# Tuning a nanobody against a PqqD family protein

The target is a PqqD family protein from Thermoprotei. The binding site combines a set of strands and their connecting loops with a neighbouring helical surface. All structures here are computed, and so is every verdict on binding; nothing has been measured.

Target sequence: MSGKVATTYERVKELKPSKAGSELGFDGQNYLVALSENDVYALAAGAYYVWSLCNGEKTVEQIVKEITTELSSVSESKEKIEEEELREPVALILEQLARVGLISYK

Starting nanobody (VHH): QVQLQESGGGLVQAGGSLRLSCAASGSDFRAYGYGWYRQAPGKQRELVAVIVGTDTDYADSVKGRFTISRDNAKNTVYLQMDSLRPEDTAVYYCNAFLPGFVMRLYWGQGTQVTVSS

Modelled complex:
Amino acid sequence: MSGKVATTYERVKELKPSKAGSELGFDGQNYLVALSENDVYALAAGAYYVWSLCNGEKTVEQIVKEITTELSSVSESKEKIEEEELREPVALILEQLARVGLISYK
Amino acid sequence: QVQLQESGGGLVQAGGSLRLSCAASGSDFRAYGYGWYRQAPGKQRELVAVIVGTDTDYADSVKGRFTISRDNAKNTVYLQMDSLRPEDTAVYYCNAFLPGFVMRLYWGQGTQVTVSS
Repeated sequence: MSGKVATTYERVKELKPSKAGSELGFDGQNYLVALSENDVYALAAGAYYVWSLCNGEKTVEQIVKEITTELSSVSESKEKIEEEELREPVALILEQLARVGLISYK
Repeated sequence: QVQLQESGGGLVQAGGSLRLSCAASGSDFRAYGYGWYRQAPGKQRELVAVIVGTDTDYADSVKGRFTISRDNAKNTVYLQMDSLRPEDTAVYYCNAFLPGFVMRLYWGQGTQVTVSS
């Protein structure tokens, strides 16, 4: 019965990601972030936004809530954004960032 | 680790053409996407053209004049530049990436293109 695999969000929701790297700017399509002179990454806008919120003081749950609030405040009235819809996408972005060292969990 | 070597830069008159080449090694060529960036003096590096598989996209400033292509048998990416203008003068950089939301960029050393009026 309890053989269900936990989602990425459930595994990390209480962890506090802290970003690494230096911003190099927007290249016309993606945001460039460098870990070192030879380690430059291009982040799509969603990944960049998530990365920018990782200050080591917010849990993943809090980050998702903050993104939900921000997107709801700028969204047109046709589409309401639910926190539940953002949980797994945000967690998966964080895992991609962690895999390459652009964030770490504390 | 991808290694990239650009060639084909030089001096050309306005209205002329050049073809840049980028030889890639050290990776599975077909798995990567490729792009051309350029950087003029005092400006930020900007994306010019990108190819992923057979899909291409271009900066508005070069649409209709530049064509990116790839030859999988030669592990080479090309930028055909036609109807060149003085404002196209820049160092052109090839790059490679695995497609995704978070992409490590591998860069060549750049090749100078100078378009005289």

Numbering runs sequentially along each chain rather than following an antibody scheme. In the starting model, the binder's CDR3 loop lies along a target strand, with Phe101, Met103 and Leu105 making backbone hydrogen bonds to target Ala44, Ala42 and Val40, respectively. In the binder's framework, Tyr37 hydrogen-bonds to target Asp27, and Leu47 rests against target Gln29. All mutations are in the binder.

## CDR3 along the target strand

The first design is V102L/M103Y. Val102 sits against target Gln96 and Leu97, while Met103 both touches and pairs with target Ala42. In silico, affinity falls far below that of the starting nanobody. No reliable bound arrangement emerges, so there are no new contacts to inspect. Both side chains grow, and crowding is one possibility.

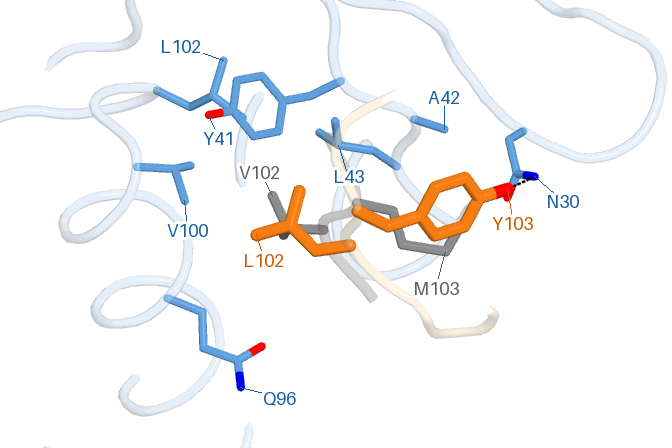
V102L/M103Y near target Ala42 and Gln96, with old side chains gray, new ones orange and target residues blue. Dashes in these pictures mark polar contacts in a single prediction; only those that persist from model to model count as bonds in the text.

F101R/V102A changes Phe101, the backbone partner of target Ala44, and Val102, which leans on the target helix. The binder is predicted to hold on far more loosely than the starting design, and its placement is uncertain. Adding charge and removing nonpolar surface may both suit this fairly hydrophobic patch poorly.

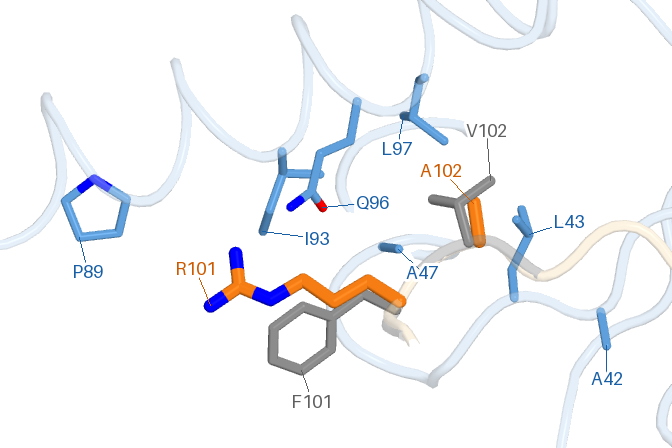
F101R/V102A beside target Ala47, Ile93, Gln96 and Leu97.

F101P/L105F alters both ends of the paired segment, where Phe101 bonds to target Ala44 and Leu105 lies over target Val40 and Ala42. All told, the variant is expected to bind much more weakly. The model cannot settle on a complex. Proline lacks a backbone NH and could disrupt pairing, though the larger ring at 105 may also contribute.

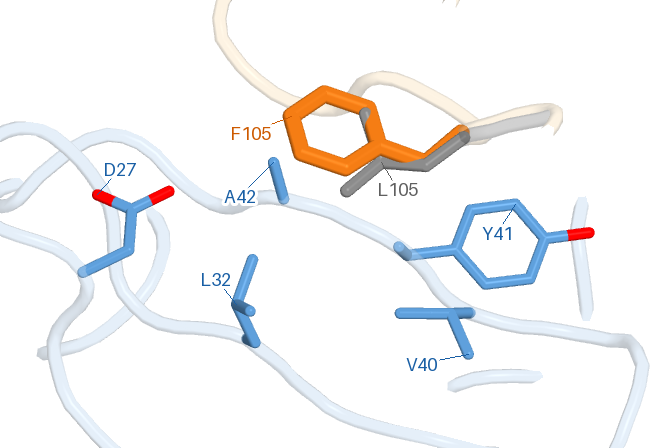
L105F with target Leu32, Val40 and Ala42.

V102T/L105T puts threonine in place of Val102, against target Gln96 and Leu97, and Leu105, against target Val40 and Ala42. Per the model, binding moves sharply downward, leaving no dependable geometry. A plausible cost is burying hydroxyl groups where purely nonpolar side chains had been.

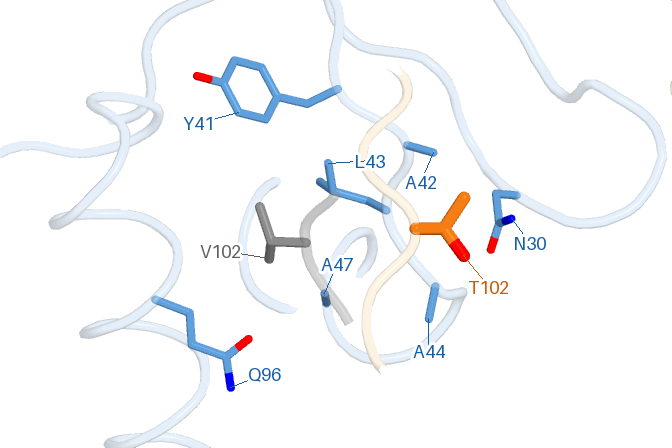
V102T laid onto the earlier design's pose, near target Leu43, Ala47 and Gln96.

Next comes R104Y/L105F. Arg104 forms a salt bridge with target Asp39, hydrogen-bonds to the backbone of target Asn38 and lies against target Tyr41; Leu105 covers the strand beside it. With these mutations, the modelled grip is much worse and the docking unresolved. Tyrosine cannot supply the salt bridge, but its effect is inseparable from that of Phe105.

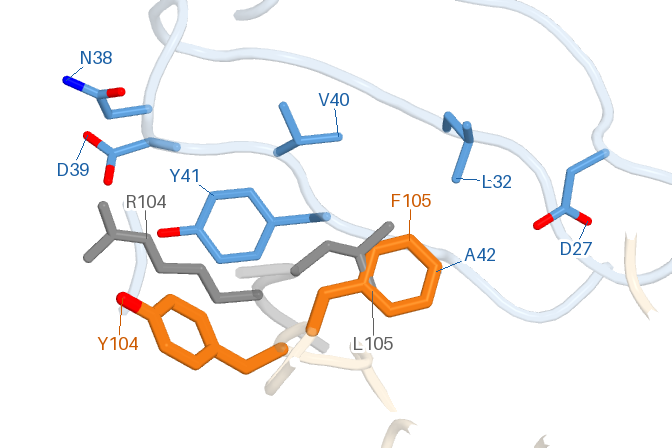
R104Y/L105F alongside target Asn38, Asp39, Val40 and Tyr41.

V102Y/L105F brings aromatic rings to Val102's contact with the target helix and Leu105's contact with the target strand. The predicted outcome is a large loss of affinity. Without a trustworthy complex, I can only suggest that the rings are too bulky for these spots.

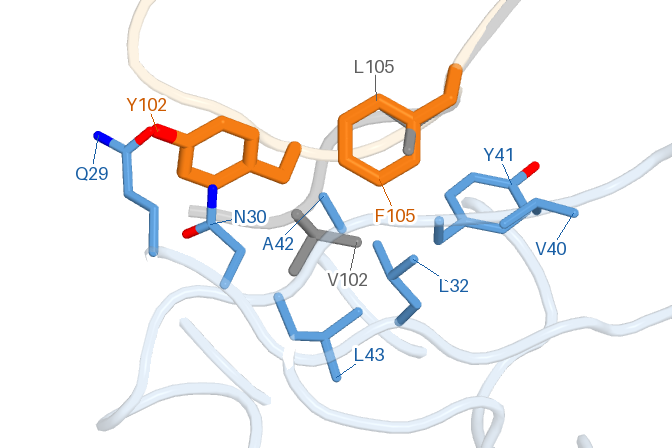
V102Y/L105F superimposed on the earlier design's pose, with target Val40, Ala42 and Leu43.

V102Y/L105V again replaces the valine touching target Gln96 and Leu97, this time shortening the leucine over target Val40 and Ala42. Computed affinity declines steeply from the starting level, and no clear binding mode appears. Avoiding a ring at 105 is evidently not enough, although Val105 could carry its own penalty.

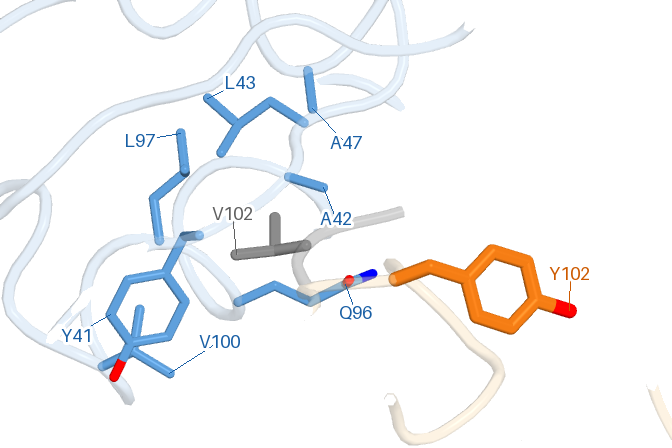
V102Y overlaid on the earlier design's pose, among target Ala47, Gln96, Leu97 and Val100.

V102I/M103R changes Val102, on target Gln96 and Leu97, and Met103, on target Ala42. Afterward, the binder is predicted to hold on more tightly than the starting design. Ile102 keeps both contacts and also reaches target Ala47. Arg103 retains the backbone bond to target Ala42 but gives up the packing there. Isoleucine may fill extra space while preserving valine's beta branching, though neither mutation is tested alone. Both carry forward as the best design so far.

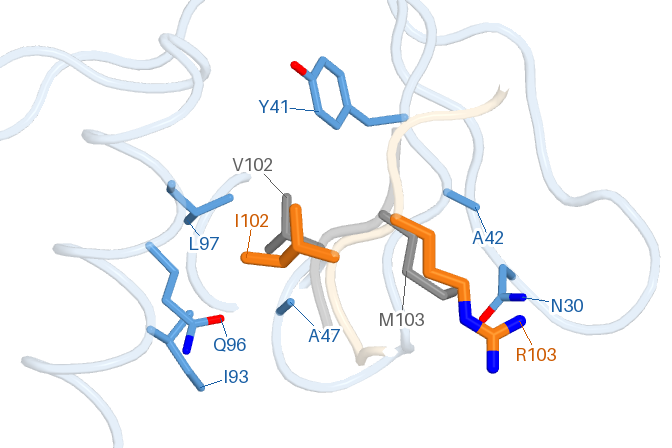
V102I/M103R with target Ala42, Ala47, Gln96 and Leu97.

## CDR3 between the helices and the acidic end of the strand

On that background, I102L/R104F replaces Ile102, nestled against target Ala47, Gln96 and Leu97, and Arg104, the charge partner of target Asp39. Overall, the variant is computed to bind far more weakly than the best design so far, with no convincing placement. Loss of the salt bridge is a likely factor, and leucine's different branching could be another.

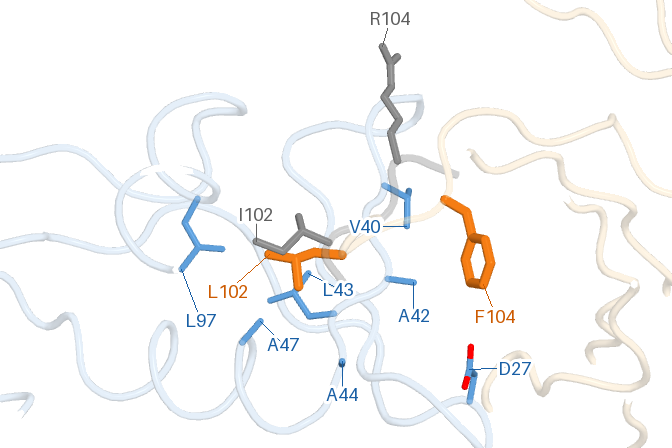
I102L/R104F laid onto the earlier design's pose, near target Val40, Ala47 and Leu97.

F101P/R104P introduces two prolines. Phe101 now touches target Ile93 and Gln96 besides bonding to target Ala44, and Arg104 still engages target Asn38, Asp39 and Tyr41. Modelled binding drops a long way, and the complex is poorly defined. Prolines fit badly in paired strands, and these also remove a hydrophobic contact and a charge.

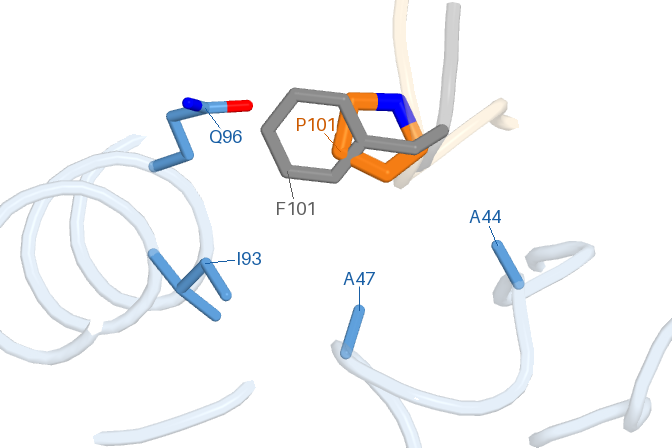
F101P beside target Ala44, Ala47, Ile93 and Gln96.

G33S/R103G combines a change at CDR1's Gly33, which has no lasting target contact, with one at Arg103, the backbone partner of target Ala42. The predicted grip is much worse, with no settled orientation. Glycine can still make backbone bonds, but its flexibility might loosen the strand; this pair cannot separate that from any effect of serine.

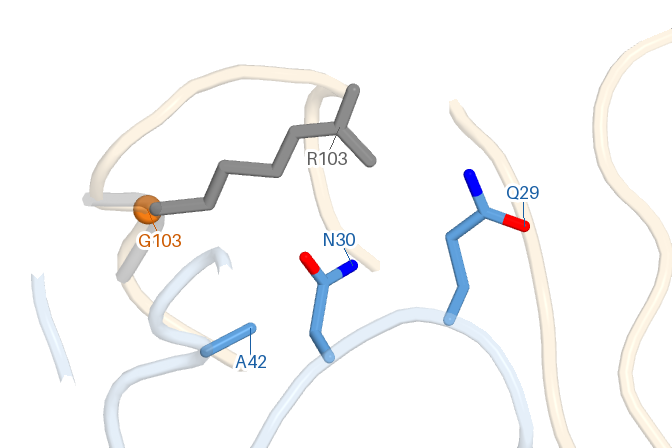
R103G near target Gln29, Asn30 and Ala42.

F101Y/R104M adds a hydroxyl to the ring touching target Ile93 and Gln96, and replaces the arginine paired with target Asp39. The prediction is a large loss of affinity, and the new contacts cannot be assigned reliably. Methionine offers a long chain without the charge, while tyrosine may be awkward in the nonpolar patch.

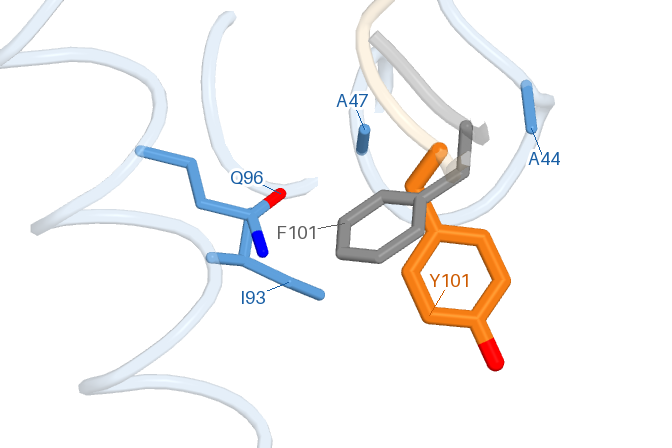
F101Y with target Ala44, Ala47, Ile93 and Gln96.

F101N/L105F exchanges Phe101, against target Ile93 and Gln96, for a small polar residue, and enlarges Leu105 over target Val40 and Ala42. In silico, affinity ends up far below the best design so far, without a credible bound structure. Asparagine probably sacrifices hydrophobic contact. Phe105 has now accompanied steep predicted losses with four different partners, which makes it suspect without isolating it.

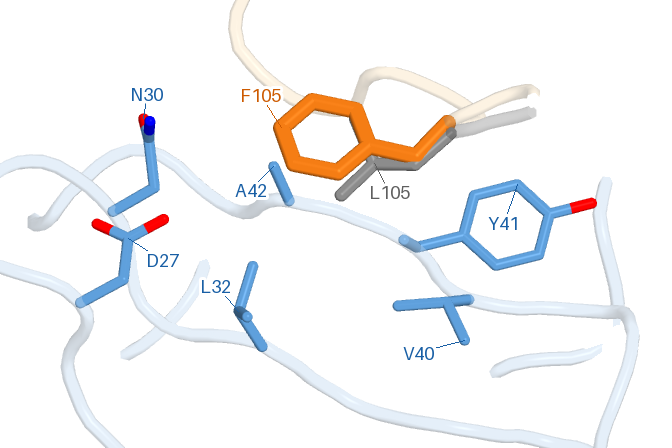
L105F among target Asp27, Leu32, Val40 and Ala42.

F101M/R104K changes the ring on target Ile93 and Gln96 and the arginine contacting target Asn38, Asp39 and Tyr41. The binder is expected to hold on more tightly than the best design so far. Met101 keeps the backbone bond and fits against target Ala44, Gly46, Ala47 and Ile93, leaving Gln96. Lys104 preserves the salt bridge and the contact with target Tyr41, but loses the bond to target Asn38. Flexible methionine may follow this surface better while lysine supplies the charge. Both mutations are kept, and the credit belongs to the pair.

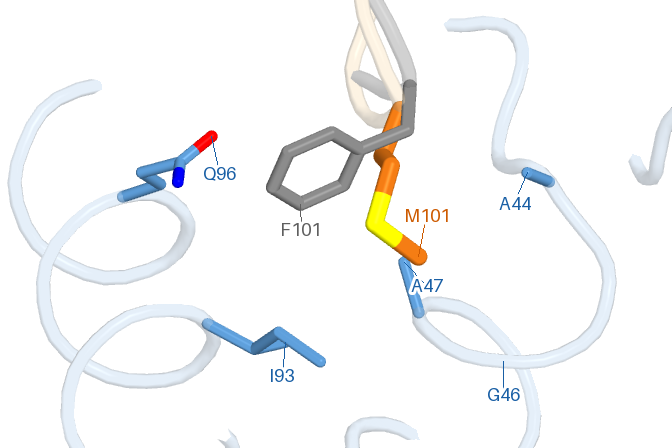
F101M beside target Ala44, Gly46, Ala47 and Ile93.

## The paired segment and the residues behind it

I102V/R103I shortens Ile102, currently touching target Leu43, Ala47, Gln96 and Leu97, and replaces Arg103 opposite target Ala42. Taken together, the mutations give much weaker predicted binding and an indeterminate complex. Valine may give up some packing, but the starting design accommodates it, so the contacts do not explain the size of the drop.

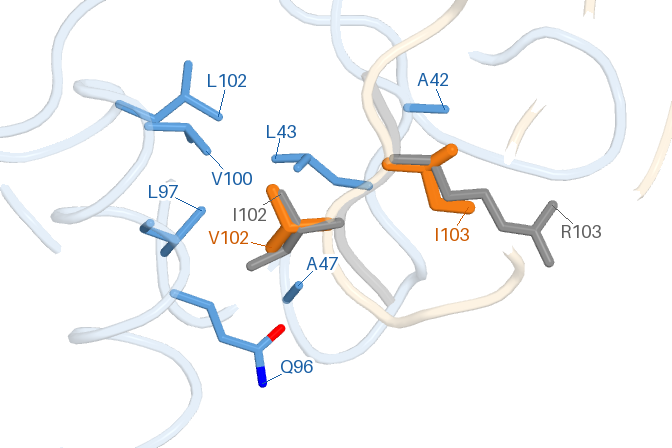
I102V/R103I with target Ala42, Leu43, Ala47 and Leu97.

R103G/L105M alters Arg103 and Leu105, the backbone partners of target Ala42 and Val40. Per the model, binding moves far downward, and the binder finds no well-defined position. Glycine's backbone freedom and methionine's mobile side chain could leave this stretch less ready to pair.

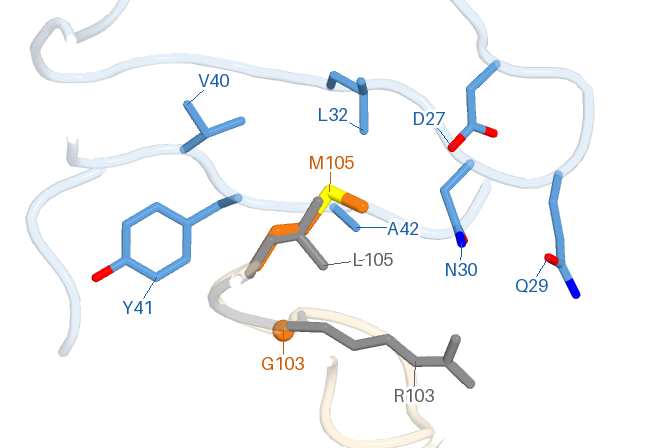
R103G/L105M near target Leu32, Val40, Tyr41 and Ala42.

G33S/L98I changes Gly33 in CDR1 and Leu98 in CDR3, neither of which consistently touches the target. With these mutations, the binder is predicted to grip better than the best design so far. Ser33 and Ile98 make no steady contact either, so any explanation, such as better support for the loop, is a guess. Both carry forward. Since Ser33 is tolerated here, Gly103 looks the likelier problem in G33S/R103G.

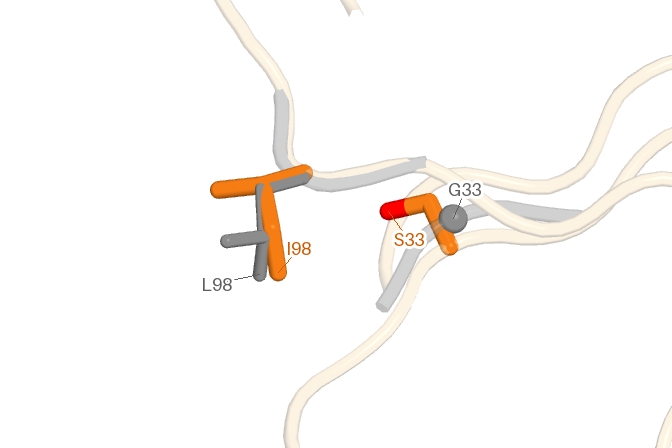
G33S/L98I, with no target residue close enough to be drawn.

K104Q/L105G replaces Lys104, which engages target Asp39 and Tyr41, and Leu105, which bonds to target Val40 and now rests only on Ala42. The computed outcome is a large loss of affinity, with no reliable picture of the complex. Removing a salt bridge and a nonpolar side chain together probably undermines this end of the pairing.

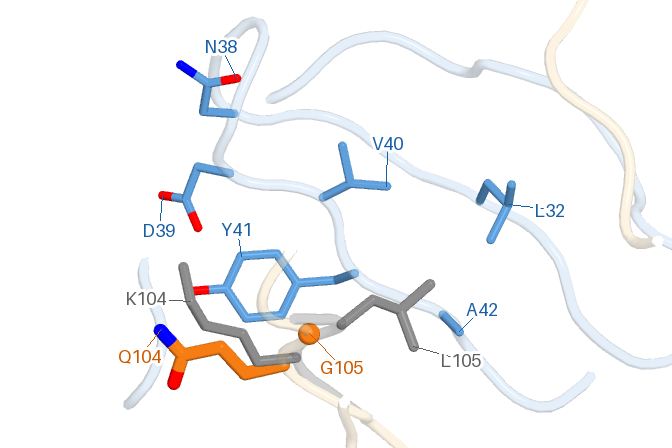
K104Q/L105G alongside target Asp39, Val40, Tyr41 and Ala42.

M101V/R103I puts beta-branched residues in place of Met101, against target Ala44, Ala47 and Ile93, and Arg103, paired with target Ala42. In silico, affinity declines greatly relative to the best design so far. Both backbone bonds survive, and binder Leu105 regains packing against target Val40, but Val101 touches only target Ala44. Valine seems too short to reach the helices, although Ile103, also present in an earlier steep loss, may share the blame.

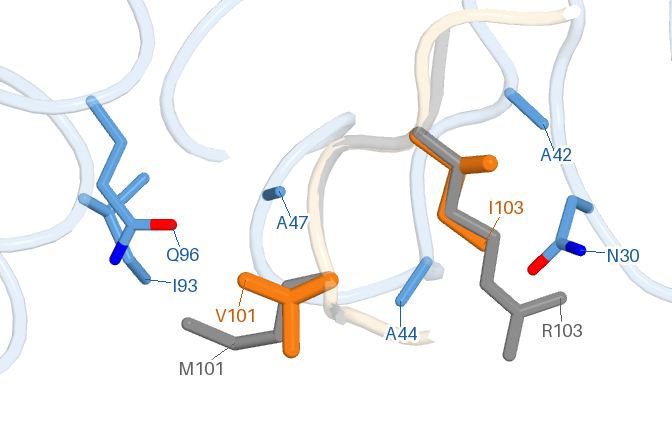
M101V/R103I with target Ala42, Ala44, Ala47 and Ile93.

## The whole interface

The best design overall is G33S/L98I/F101M/V102I/M103R/R104K. It is predicted to bind far better than the starting nanobody, with moderate confidence in the modelled interface.

Final sequence: QVQLQESGGGLVQAGGSLRLSCAASGSDFRAYSYGWYRQAPGKQRELVAVIVGTDTDYADSVKGRFTISRDNAKNTVYLQMDSLRPEDTAVYYCNAFIPGMIRKLYWGQGTQVTVSS

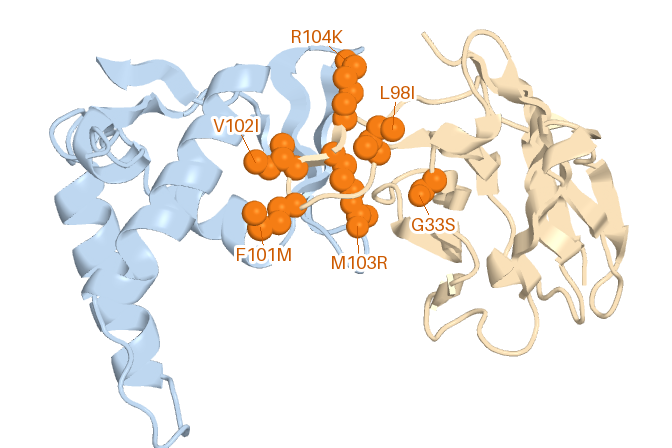
The final complex, with the target pale blue, the binder pale orange and side chains that differ from the start as orange spheres.

The predictions favor a CDR3 whose backbone at 101, 103 and 105 pairs with target Ala44, Ala42 and Val40, while framework Tyr37 and Leu47 meet the target loop at Asp27 and Gln29. Pairing alone appears insufficient. The preferred side chains are a long, flexible, nonpolar methionine at 101 reaching target Ala47 and Ile93, isoleucine at 102 against target Ala47, Gln96 and Leu97, a positive charge at 104 for target Asp39, and leucine at 105 over target Ala42. Binder Arg103, Ser33 and Ile98 belong to the favored combination, though their side chains have no clear role in contact.

The predictions argue against proline or glycine in the paired segment, short or polar residues at 101, departures from isoleucine or valine at 102, a neutral residue at 104, and every replacement tried for Leu105. Because all mutations come in pairs, these preferences are inferences from combinations.